User: The target is a DUF1902 domain-containing protein from Rhizobium.

Target sequence: MTTIKRYQVEQHTACDGWTNTWTEEEGGETTLQTFSSRAEAMAALTEFLEDLRVAVEAGDMAETYHRADFRVRAVRSRAGVEA

Starting binder: SEMRELQEKLAELQRMFKTASSIRELEEFMSQLKRLQEELERVAQKEGPIARWFVRMMRLHFKRLDEKYEEKKRELQQ

The two are predicted to dock like this:
Amino acid sequence: MTTIKRYQVEQHTACDGWTNTWTEEEGGETTLQTFSSRAEAMAALTEFLEDLRVAVEAGDMAETYHRADFRVRAVRSRAGVEA
Amino acid sequence: SEMRELQEKLAELQRMFKTASSIRELEEFMSQLKRLQEELERVAQKEGPIARWFVRMMRLHFKRLDEKYEEKKRELQQ
């Protein structure tokens, strides 16, 4: 059994702790988003927080989420799931 | 905006759940939760990373509230 190291952005939730709340579409299915490197995950988080800040400033969302609510965490996944 | 309105309605719904003390109040809570789930589907039609993240986050909240509803309902039926 082969696993590979990937990275995901996690959001702290009161009930479930650190949880991956990011999704992507792959072949018509919705799956949890992961990245091949920490740098890629950090860059995606930075871009997301900027987009979130803009949405809050525009009044599209209430200000209820902060950078401290997010983190990048390494995860292991099966290589066959990726292929 | 629709996302801001949904955030505010979720906060109200969570307060309603915490103060519910009867089966009737819990059924009213569940009726409002279903209404909010329907409203979220309009946001789910939007594209973009913020909308997709928001929908996933809200669905996690709804699932947790549904679980809490079932547990509280059982406790009140004792």

Nothing here is measured; structures and outcomes alike are computed predictions.

The first round is F54W. Binder F54 rests against target M61. Should I expect the swap to leave binding intact, or change it?

Reply: Change it, much for the worse in the prediction. No reliable complex emerges, perhaps because tryptophan is too bulky here. The starting binder remains the working design.

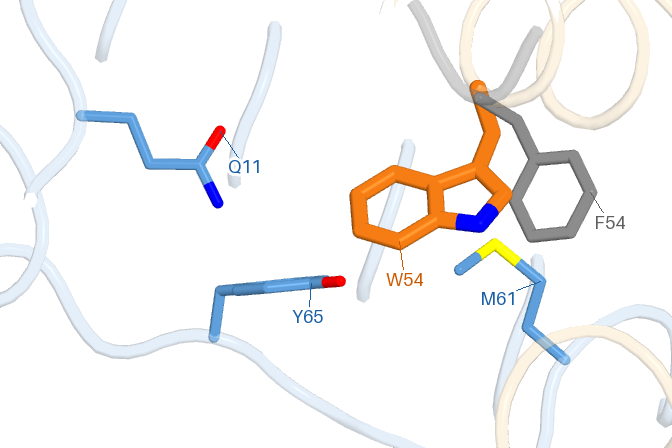
F54W near target Q11, M61 and Y65, with the old side chain gray, the new one orange and target residues blue. Here and below, any dashes link polar atoms that lie close in one sampled model; the discussion ignores those that don't recur across predictions.

User: Binder R64 contacts target C15. Would you expect R64D to loosen the hold?

Reply: No, the predicted hold tightens, and R64D joins the working design. D64 still contacts C15. Binder K63 gains a salt bridge to target D16, while binder M57 leaves target Y65. Removing a positive charge near acidic D16 may help settle K63.

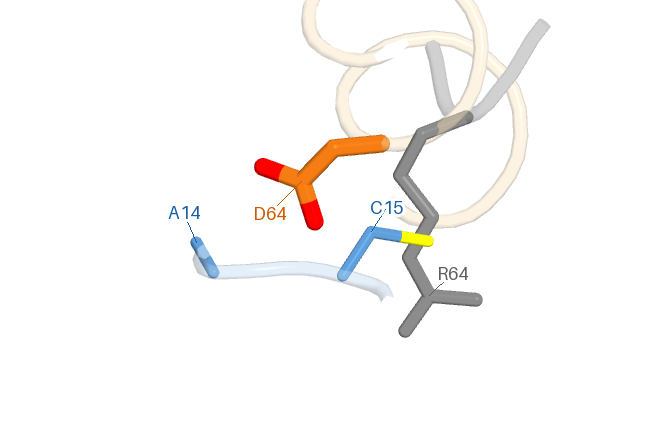
R64D with target A14 and C15.

User: Binder R4 hydrogen-bonds to the backbone of target D60 and M61 and lies against M61 and A62. Assume R4Y is introduced. Is binding predicted to drop?

Reply: No, it's predicted to stay about level, and R4 stays. Tyrosine loses the M61 bond but keeps the packing and the backbone-to-backbone bond with D60, which needs no particular side chain.

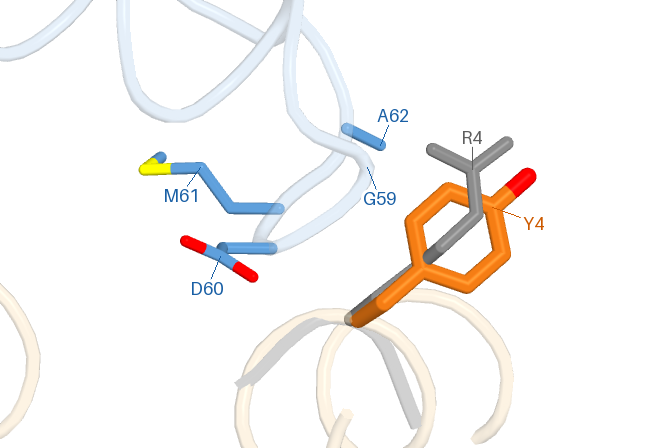
R4Y with target G59, D60, M61 and A62.

User: Binder Q7 packs against target M61 and A62 and hydrogen-bonds to A62's backbone. Does Q7Y make a weaker binder?

Reply: Yes, far weaker by prediction. Y7 only grazes target Y65. Binder R56 gains target L32, but the K63 bridge goes. The ring probably cannot replace glutamine's amide against that backbone.

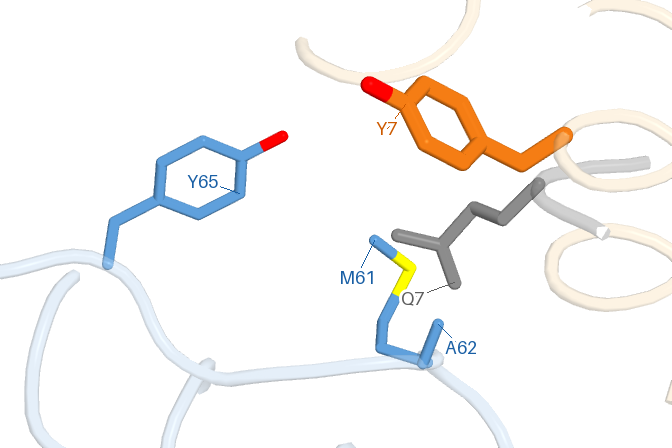
Q7Y with target M61, A62 and Y65.

User: Binder P49 brushes target F48. Binder W53 hydrogen-bonds to target Q11 and packs against T21, F48, L52 and M61. Does P49K/W53K outperform the working design?

Reply: No, it's predicted to underperform badly, with no dependable placement. A charge replacing the ring in that largely nonpolar patch is suspect, though this round cannot separate the swaps.

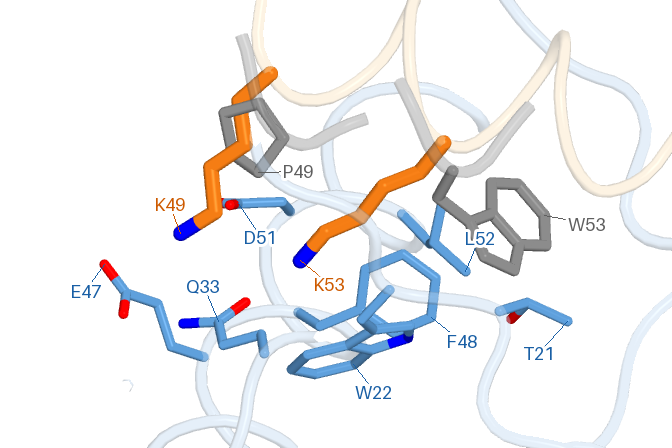
P49K/W53K with target T21, W22, Q33, E47, F48, D51 and L52.

User: Is the binder worse after Q7R, which replaces the glutamine on target M61 and A62?

Reply: Yes, it's predicted to bind far worse. R7 forms a salt bridge with target E63, but glutamine's contacts and the K63 bridge vanish. An exposed charge pair seems a poor substitute.

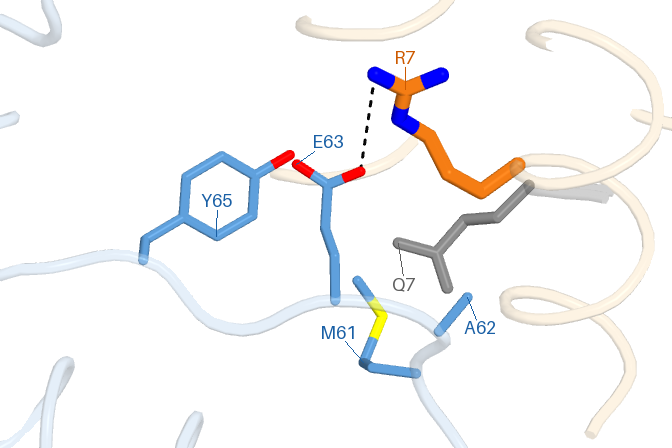
Q7R with target M61, A62, E63 and Y65.

User: Binder W53 holds target Q11 and the patch around F48, while binder M57 skims Q11. Should I expect W53K/M57I to change binding?

Reply: Yes, predicted binding falls sharply, and the complex is unresolved. W53K is shared with the earlier pair, so suspicion falls there.

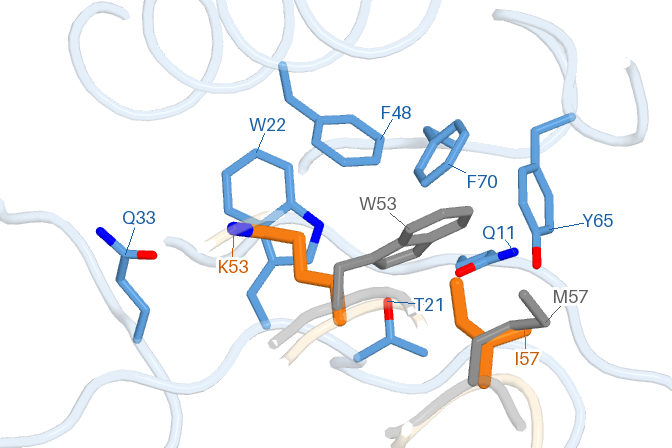
W53K/M57I with target Q11, T21, W22, Q33, F48, Y65 and F70.

User: Binder Q7 sits on target M61 and A62, and binder K63 pairs with target D16. Would Q7Y/K63H loosen the hold?

Reply: Yes, the modelled hold loosens. Y7 packs against and hydrogen-bonds to target E63, H63 finds no lasting partner, and binder R56 gains target L32. The loss is milder than with Q7Y alone, though the contacts don't establish why.

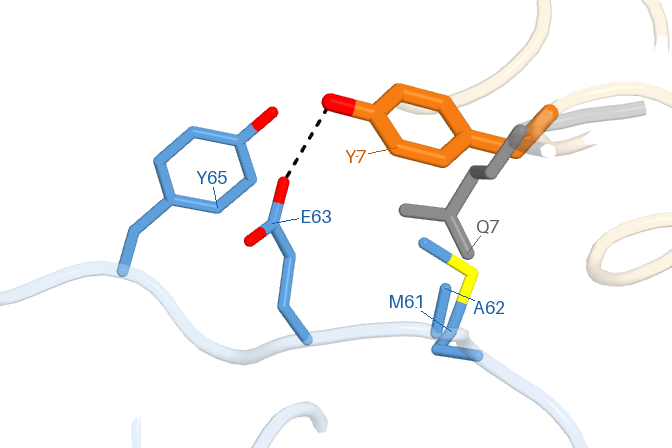
Q7Y with target M61, A62, E63 and Y65.

User: Binder M57 grazes target Q11, and binder L60 grazes target T13, C15, D16, T19 and T21. With M57I/L60I, is binding predicted to drop?

Reply: No, it's predicted to rise, and both enter the working design. I57 lightly touches Q11, T13 and T21; I60 lightly touches C15, D16, T19 and T21. The K63 bridge disappears. Branched side chains may fit this surface better, but such faint contacts explain little, and neither swap can be credited alone.

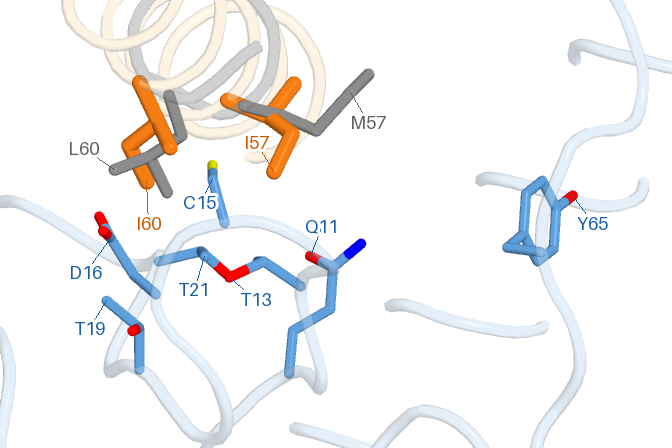
M57I/L60I with target Q11, T13, C15, D16, T19, T21 and Y65.

User: Binder W53 now engages target Q11, F48, L52 and M61. Does W53K alone make a weaker binder?

Reply: Yes, much weaker in the model, with no trustworthy binding position. This isolates the swap: thin, charged lysine apparently cannot replace tryptophan's broad nonpolar face and hydrogen bond.

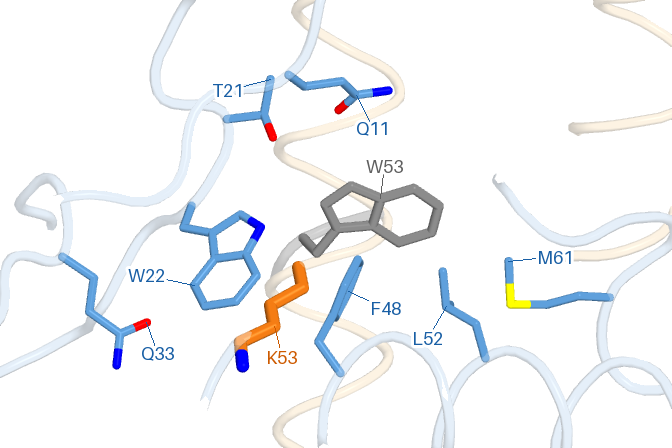
W53K with target Q11, T21, W22, Q33, F48, L52 and M61.

User: Binder Q7 still meets target M61 and A62. Is it correct that Q7K outperforms the working design?

Reply: No, it's predicted to fall far short. K7 pairs with target E63, and binder W53 gains target Y65. As with arginine, losing the A62 backbone bond and packing probably outweighs the salt bridge.

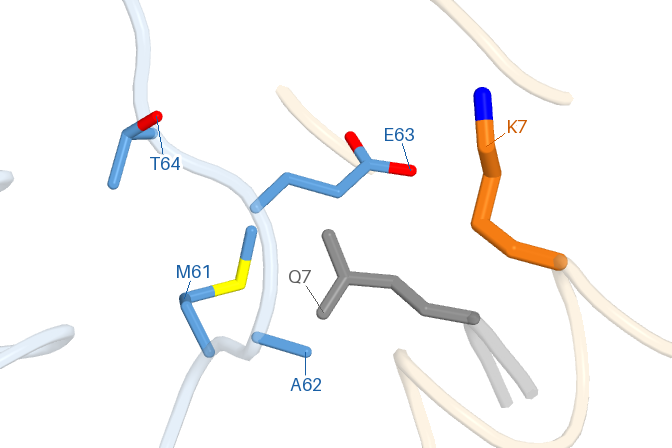
Q7K with target M61, A62, E63 and T64.

User: Binder P49 and F54 only brush target F48 and M61, respectively. Is the binder worse after P49A/F54T?

Reply: Yes, far worse by prediction, with no credible complex. Either swap could be responsible. Given F54W, phenylalanine's size may matter, perhaps in supporting the binder's own fold.

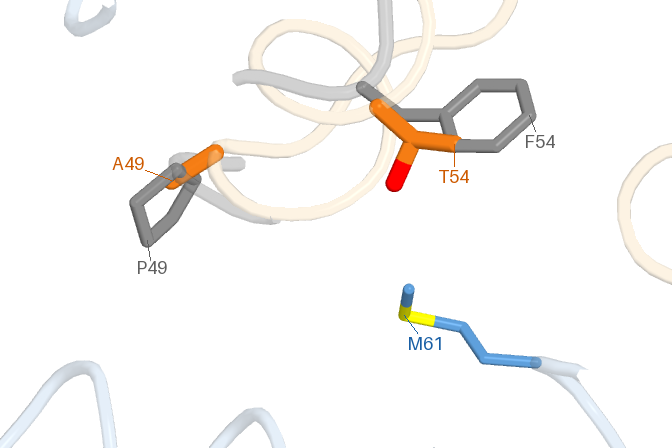
P49A/F54T with target M61.

User: Should I expect P49K alone to change binding, given binder P49's faint contact with target F48?

Reply: Yes, for the better in the prediction, and it joins the working design. K49 lies against target W22 and F48 and hydrogen-bonds to Q33. The K63 bridge returns, while binder M3 and I50 lose target M61 and F48, respectively. Lysine's carbon chain likely covers the rings while its tip reaches a polar partner.

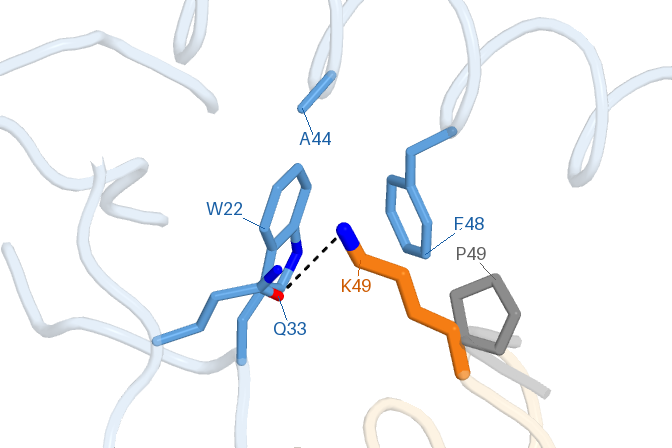
P49K with target W22, Q33, A44 and F48.

User: Binder W53 contacts target Q11, T21, F48, L52 and M61. With K49 in place, would W53K loosen the hold?

Reply: Yes, the predicted hold loosens greatly, again without a reliable complex. Since P49K helps alone, W53K probably explains their earlier joint loss.

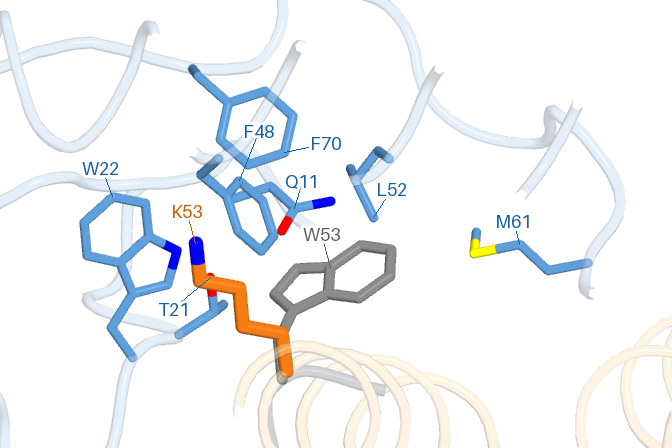
W53K, laid onto the earlier design's pose, with target Q11, T21, W22, F48, L52, M61 and F70.

User: Besides its M61 and A62 contacts, binder Q7 now hydrogen-bonds to target T64. Binder R56 bonds to target N20's backbone and rests on T21. Is Q7R/R56Q predicted to lower binding?

Reply: Yes, a steep drop is predicted. R7 grazes target Y65, and Q56 shifts to target T23. Binder M3, I50 and W53 gain packing, but binder R52 loses target T23's backbone, I60 loses target T13, and the K63 bridge breaks. Q7R was already damaging alone, so R56Q's share is unclear.

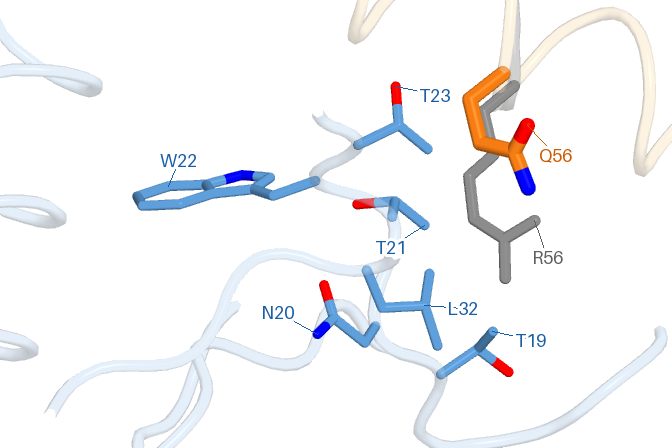
R56Q with target T19, N20, T21, W22, T23 and L32.

User: Does Q7T, replacing the glutamine on target M61, A62 and T64, make a weaker binder?

Reply: Yes, weaker by prediction. T7 just reaches A62 and T64. Binder M3, I50 and W53 again gain packing, while I60's T13 contact and the K63 bridge go. Threonine is polar but probably too short for glutamine's hydrogen bonds.

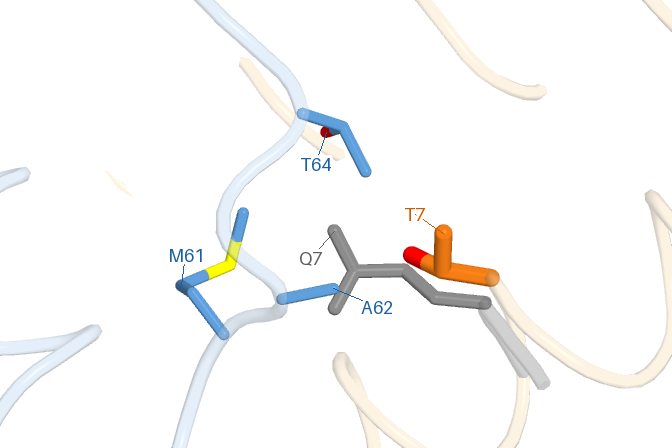
Q7T with target M61, A62 and T64.

User: Which design comes out best, and what does this target want?

Reply: The best carries P49K/M57I/L60I/R64D, with a confidently modelled interface and much better predicted binding than the start.

Final sequence: SEMRELQEKLAELQRMFKTASSIRELEEFMSQLKRLQEELERVAQKEGKIARWFVRIMRIHFKDLDEKYEEKKRELQQ

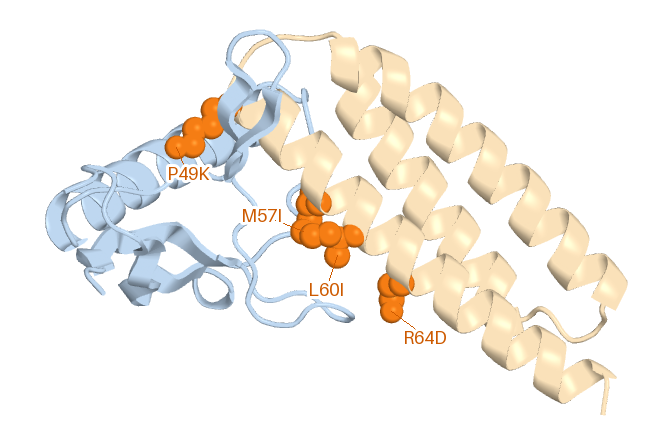
The final complex, with the target pale blue, the binder pale orange and side chains that differ from the start as orange spheres.

The predictions favor two anchors on the binder. W53 covers target T21, F48, L52 and M61 and hydrogen-bonds to Q11. Q7 has the reach and the amide to bond with target A62 and T64.

Around them, the predictions favor binder K49 across target W22 and F48, the I57/I60 pair near target Q11 and T13, and D64 by target C15. Binder position 4 tolerates tyrosine, and the bridge from binder K63 to target D16 seems dispensable. They favor keeping binder F54, and avoiding lysine at 53, tryptophan at 54, and aromatic, positive or short replacements at 7, even those that gain a salt bridge.